User: A tyrosine sits on an exposed strand of this Neisseria thioesterase, with a 65-residue minibinder modelled against it. How do they meet?

Target: MRRIIVAVPDDILFATQMAVQIGDINYGRHLANDAVLRLCHETRMRWLKQQDWSELDAGGAGLIMADSAVQYLAQAHHGDDLRIDMGAADVGKSGFTLLYHLIREPDEKSIARVQTRMVCFDYAAQRVCRLPEPLKAVLEAV

Starting binder: GDDDERFEFEVTLPRDQAYLLGHLLQAISDMYEFDDDNEIVIRITRLDLNPFAKIVKFKIIIEFR

Computed backbone of the complex, before any changes:
């Protein structure tokens, strides 16, 4: 595979807002690389909670993250307000991709683009499993 | 200029030390300034999906653009 492409979501499945906290800042006084993934994780958790789900039980299966890619476009600083737009892509038999776009408000500066490959996991059986129908329905409702 | 660089490597860690990968990513970001004209892309792929494995392996790709 040549150059990594991280897309922005076309259809927004979920959007939320977060302020950059002091714990999100590295020693260079800007948003840490690992903090970007933590903000995306929080976004995903909020979306799941909206369905009364969790990463241990998202419509009947657990979710694990098999792959992540982050494109860092601009710095964000303590106290910045971010909007995070999240959408789904590449819905398959046992997994799906979530796309995230981190945007600083009010200037709408693009801060980062993120994708995470999520795989359904049956914790009781300790193996990868297929998407439960409730989860598939939410991911494909456009 | 437009001198893109790409690094690709694997990391093997005991599961209880996987948090160290986060510190590596932070250090890379601190050493490289980016703005509208420059960007960093970091991709981390788990090479096995067993969440109970005592040894975890990752493929890491870093692109400086």
């Amino acid at each position: 595979m040549r150059r990594i492409i991280v897309a922005v979501p076309d259809d927004i499945l979920f959007a939320t807002q977060m302020a950059v906290q002091i714990g999100d800042i590295n020693y260079g006084r800007h948003l840490a690389n690992d903090a970007v993934l933590r903000l995306c994780h929080e976004t995903r958790m909020r979306w799941l909670k909206q369905q009364d789900w969790s990463e241990l039980d998202a419509g009947g299966a657990g979710l694990i993250m098999a792959d992540s890619a982050v494109q860092y476009l601009a710095q964000a600083h303590h106290g910045d307000d971010l909007r995070i737009d999240m959408g789904a892509a590449d819905v398959g038999k046992s997994g799906f991709t979530l796309l995230y776009h981190l945007i600083r408000e009010p200037d709408e500066k693009s801060i980062a683009r993120v994708q995470t490959r999520m795989v359904c996991f049956d914790y009781a059986a300790q193996r990868v499993c297929r998407l439960p129908e409730p989860l598939k329905a939410v991911l494909e409702a456009v | 200029g437009d001198d893109d660089e790409r690094f690709e490597f694997e990391v093997t860690l005991p599961r209880d030390q996987a948090y160290l990968l986060g510190h590596l990513l932070q250090a890379i970001s601190d050493m490289y300034e980016f703005d509208d004209d420059n960007e960093i892309v970091i991709r981390i792929t788990r090479l096995d999906l067993n969440p109970f494995a005592k040894i975890v392996k990752f493929k890491i790709i870093i692109e400086f653009r």

Model: That tyrosine, target Y72, lies against binder F34, I40 and I42. The binder's second strand pairs with the target's through backbone hydrogen bonds to A66, S68, V70 and Y72. Its helix faces target N26 and N33, and its third strand meets target R3 and I4. All structures and outcomes here are computed, and none of these binders has been made or assayed. Each mutant is built on the best binder so far, called the template, and compared with it.

User: What does G22K/I42F/R43V do?

Model: It is predicted to impair binding. Binder K22 gains a salt bridge to target D34 but sits near the positive R38. On the pairing strand, F42 trades target Y72 for N33, and V43 cannot keep the salt bridge to target D67. Those losses may outweigh the new charge pair.

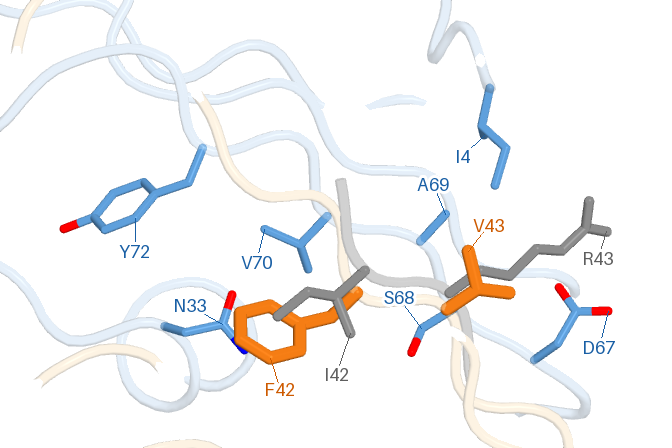
R43V and I42F near target N33, D67 and Y72, with old side chains gray, new ones orange and target residues blue. Here and below, any dashes link polar atoms that lie close in one sampled model; the discussion ignores those that don't recur across predictions.

User: And I40M?

Model: It is predicted to be harmless, with no gain, so the template stays. Methionine, also hydrophobic, keeps both the backbone hydrogen bond and the side-chain contact with target Y72.

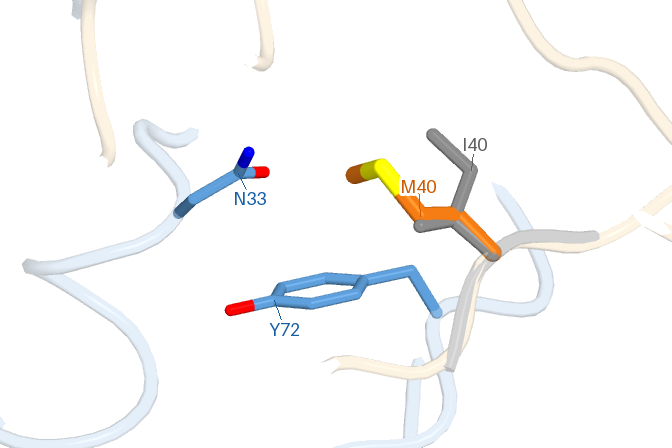
I40M beside target N33 and Y72.

User: What about R6D/S29H/R43Y/R65Y?

Model: A large predicted loss. No reliable bound arrangement emerges, so the new contacts are unknown. The edits remove binder R43, which pairs with target D67, and R65, which bonds to the backbone of target I4, but no single edit can be blamed.

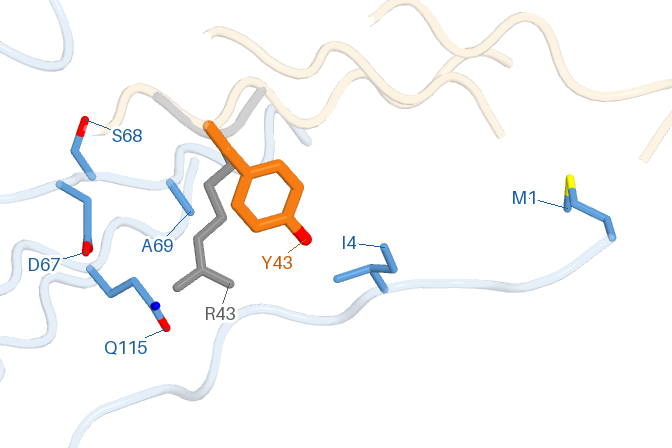
R43Y with target I4, D67 and A69.

User: How does V41L/L49F/R65S fare?

Model: It is computed to be strongly unfavorable. Binder L41 adds contact with target V70, and F49, in a loop, adds target I64 and V128. Meanwhile S65 bonds to target R3 instead of the I4 backbone, and binder E63 stops resting against I4. A looser hold there may matter, though the contacts hardly explain so large a drop.

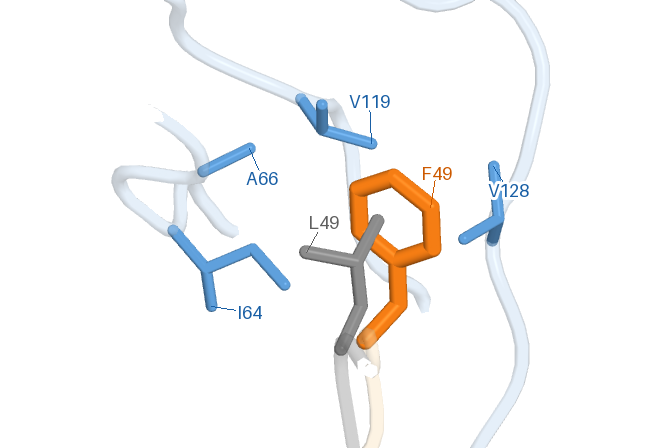
L49F among target I64, A66, V119 and V128.

User: What happens with S29N/E39F/I40L/I44Y?

Model: This mutant is predicted to destabilize the complex. Binder Y44 reaches target N33 and L37, while N29 and L40 keep the old contacts. However, F39 has no polar group to bond with target Q71, and binder L49 leaves target V119. Either loss could contribute.

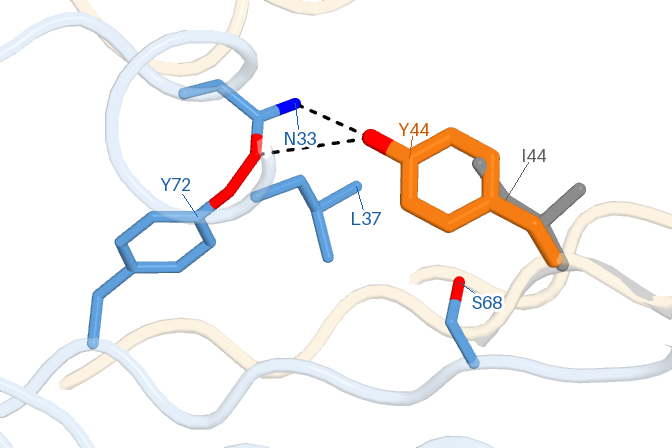
I44Y with target N33, L37 and S68.

User: And Q26R/F34M/D35S/I40V?

Model: Predicted binding is essentially unchanged, and the edits are not kept. From the helix, R26 forms a salt bridge with target D34 but approaches target R38, so attraction and repulsion may cancel. Binder M34 and V40 both maintain hydrophobic contact with target Y72.

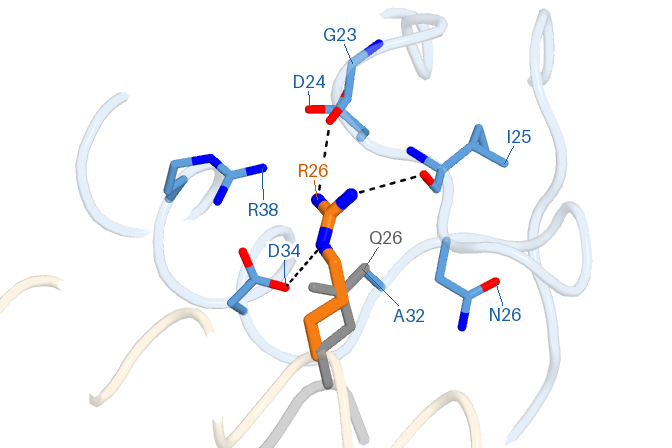
Q26R near target G23, I25, D34 and R38.

User: What does F34N/V41Y/R43S/R46M do?

Model: It is predicted to be very harmful, and the binder cannot be placed with confidence. In the template, F34 covers target Y72, V41 lies against target I4 and Q71, and R43 pairs with target D67. Changing them together plausibly removes too much support around the paired strands.

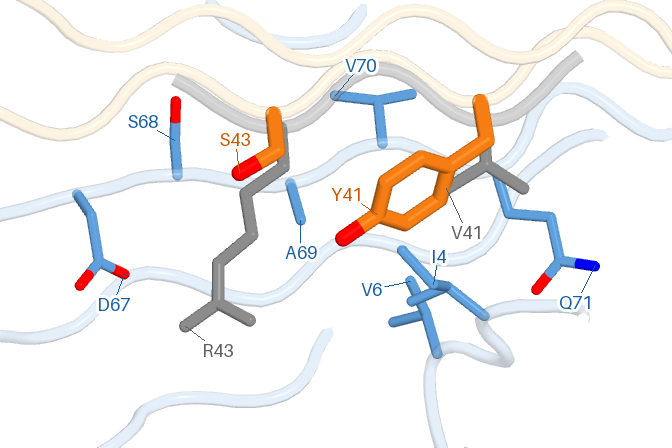
V41Y and R43S with target I4, D67 and Q71.

User: How about G22S/S29P/D30P/R65K?

Model: It is computed to be neutral, leaving the template in place. The prolines give up the helix's contact with target N33 and its hydrogen bond to N26, and binder K65 loses the bond to target I4. New hydrogen bonds from binder S22 and Q26 to target D34 may compensate.

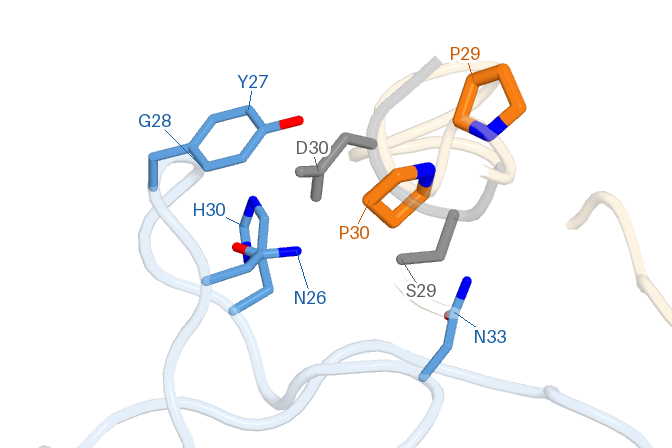
D30P and S29P near target N26, H30 and N33.

User: What about G22H/E39D/I40M?

Model: A predicted gain, and this mutant becomes the template. Binder H22 rests against target D34, which glycine scarcely reaches, and the shorter D39 still hydrogen-bonds to target Q71. M40 keeps its backbone bond to target Y72 but loses side-chain contact. Since I40M alone is neutral, the benefit probably involves H22, D39 or the combination.

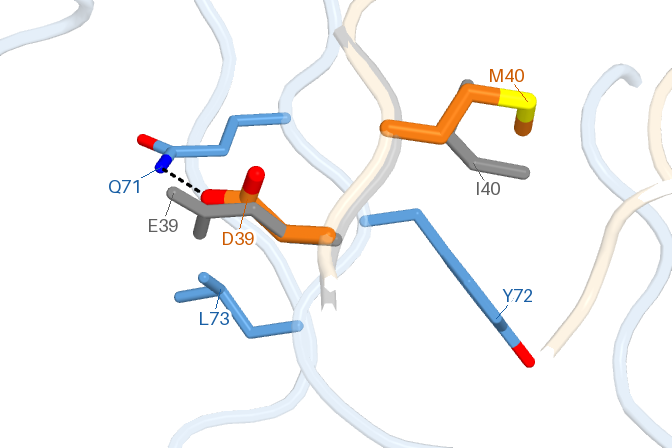
E39D and I40M beside target Q71, Y72 and L73.

User: And E33I/R43Q/L49Y/P51L?

Model: This set is computed to be unfavorable. Binder Q43 still lies against target I4 and A69 but lacks the charge to pair with D67. In the loop, Y49 loses leucine's contacts with target A66 and V119, perhaps because the larger, more polar ring fits that patch poorly.

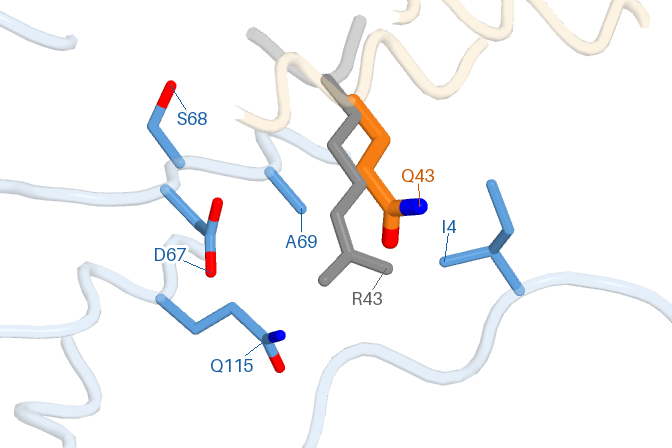
R43Q with target I4, D67 and A69.

User: What does E33F do?

Model: It makes no appreciable predicted difference and is not carried forward. Glutamate and phenylalanine alike only graze target H30 and Q75, so this loop side chain seems to contribute little.

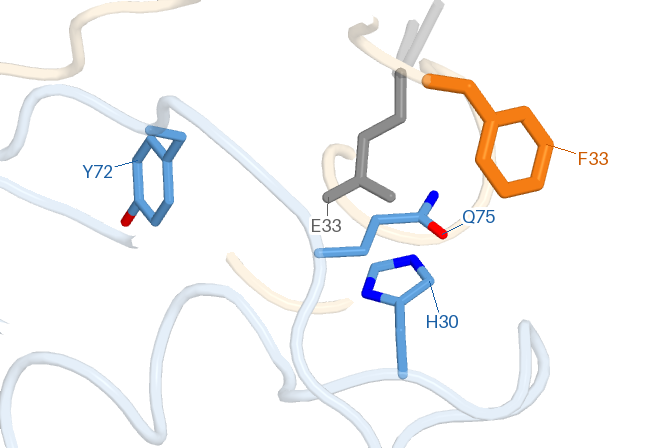
E33F near target H30 and Q75.

User: How does Q26E fare?

Model: It is predicted to improve binding and joins the template. Where glutamine simply touches target N26, glutamate hydrogen-bonds to it and to the backbone of target N33, and also contacts A32. Binder S29 gains a bond to N33 too. A carboxylate is a good hydrogen-bond acceptor, which may outweigh its closeness to the negative target D34.

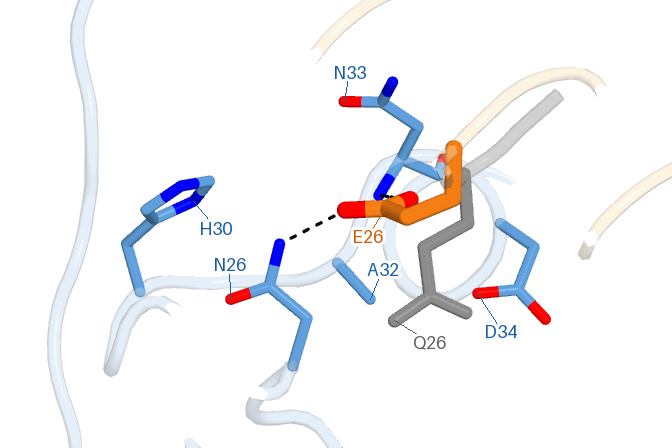
Q26E among target N26, A32, N33 and D34.

User: What happens with R6Y/E26Y/D39L/F52H?

Model: It is predicted to destabilize the complex severely. Binder Y26 lies against target N33, D34 and L37 but makes none of glutamate's hydrogen bonds, and L39 loses the bond to target Q71. H52 bonds to target Q126 while leaving Y123. The lost polar contacts are a likely cause, though none is isolated.

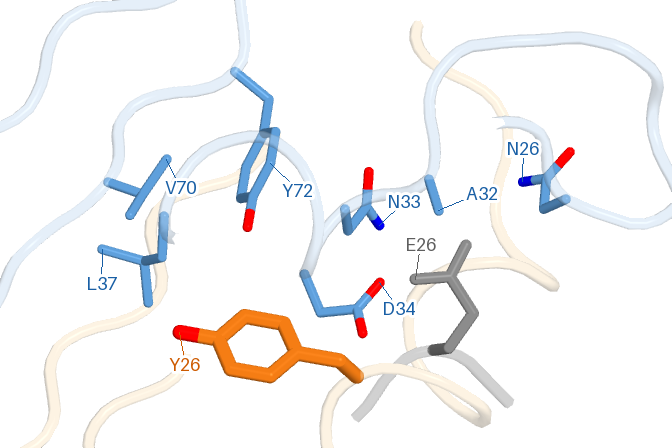
E26Y with target N26, N33, D34 and L37.

User: And E63W?

Model: A predicted loss. On the third strand, glutamate hydrogen-bonds to the backbone of target I4. Tryptophan spreads across target R2, R3 and I4 without that bond, and binder V41, I61 and R65 lose their own contacts with I4. The bulky ring appears to disrupt the cluster around that residue.

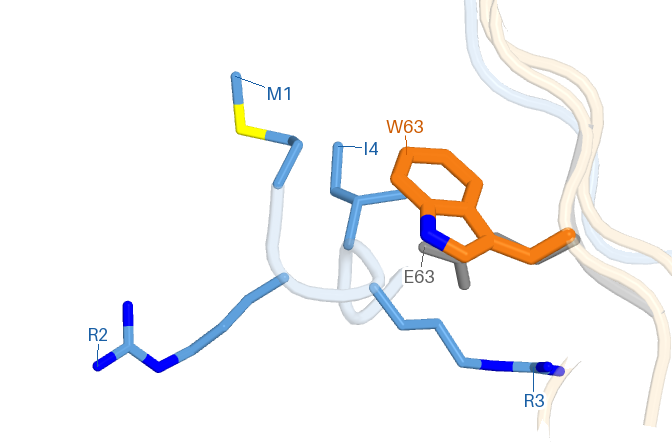
E63W beside target R2, R3 and I4.

User: What about D4N/V41M/E63L?

Model: It is predicted to be harmful. Binder N4 loses the salt bridge to target R3, L63 touches target I4 without bonding to its backbone, and M41 shifts from target I4 to V6. Binder R43 and I61 also leave I4, again suggesting that this cluster matters.

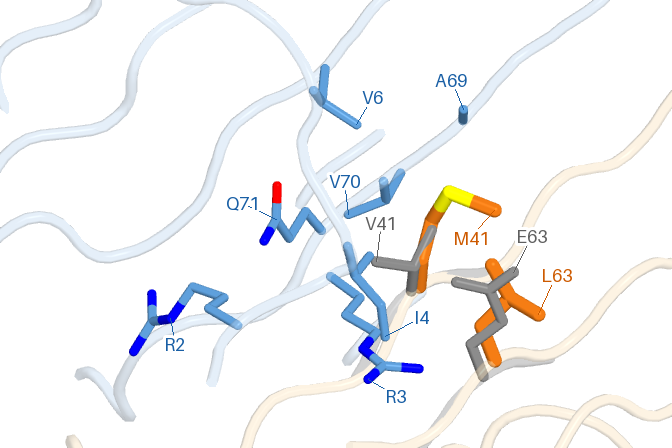
V41M and E63L near target R3, I4, V6 and Q71.

User: What does H23K/E33P/F34V/R46T do?

Model: It is predicted to stabilize the complex and becomes the template. Binder V34 contacts target Y72, L73 and A74, where the previous template's F34 reaches only Y72. P33 may stiffen that loop, T46 preserves the backbone bond to target A66, and K23 makes no lasting contact. In the helix, L25 and S29 gain hydrogen bonds with target N33, while E26 lets go of target N26 and A32. The credit cannot be divided among the edits.

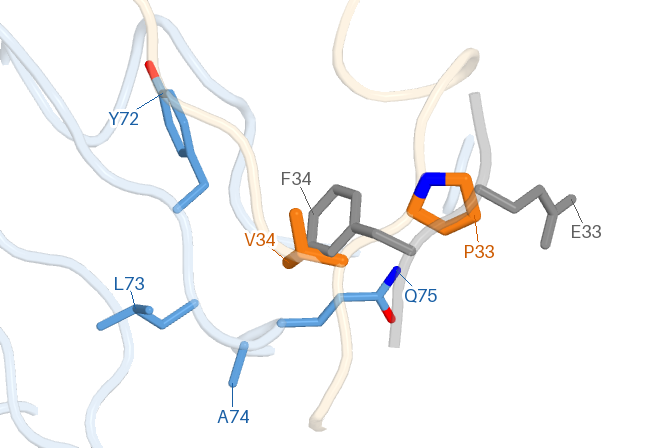
F34V and E33P with target Y72, L73, A74 and Q75.

User: Which design is best overall?

Model: That mutant, which carries G22H/H23K/Q26E/E33P/F34V/E39D/I40M/R46T and shows a large predicted gain over the start.

Its sequence: GDDDERFEFEVTLPRDQAYLLHKLLEAISDMYPVDDDNDMVIRITTLDLNPFAKIVKFKIIIEFR

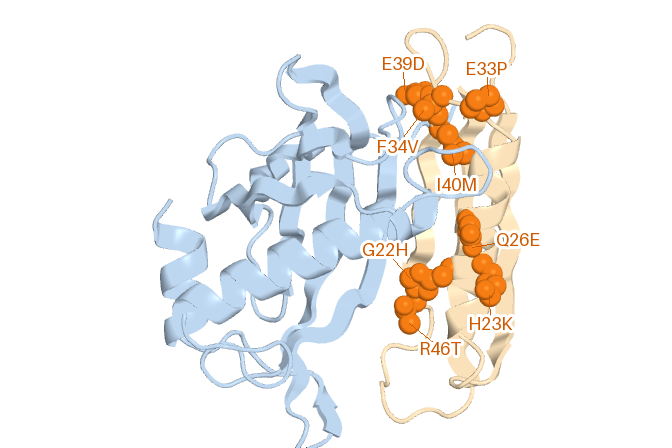
The whole final complex, with the target pale blue, the binder pale orange and side chains that differ from the start as orange spheres.

User: What does this target want from a binder?

Model: The predictions favor a strand whose positions 40, 42, 44 and 46 pair with the target backbone from Y72 to A66, with hydrophobic side chains at binder 34, 40 and 42 around target Y72. They favor arginine at binder 43 for target D67 and an acidic residue at 39 for target Q71. Every mutant lacking either fares worse, although each carries other edits too.

Around target R3 and I4, the preferred binder residues are D4, a compact V41 and E63, whose carboxylate bonds to the target backbone. In the loop after the pairing strand, binder L49, P51 and F52 cover target V119, F121 and Y123. The helix does well with polar groups facing target N26, N33 and D34. Glutamate at binder 26 helps as a single edit, although S29 and D30 hold the contacts with target N26 in the final model.

The predictions argue against tryptophan at binder 63 and, less certainly because the edits come in groups, against larger residues at 41 or aromatic rings at 49. Added bulk tends not to pay when an existing hydrogen bond or salt bridge is lost with it.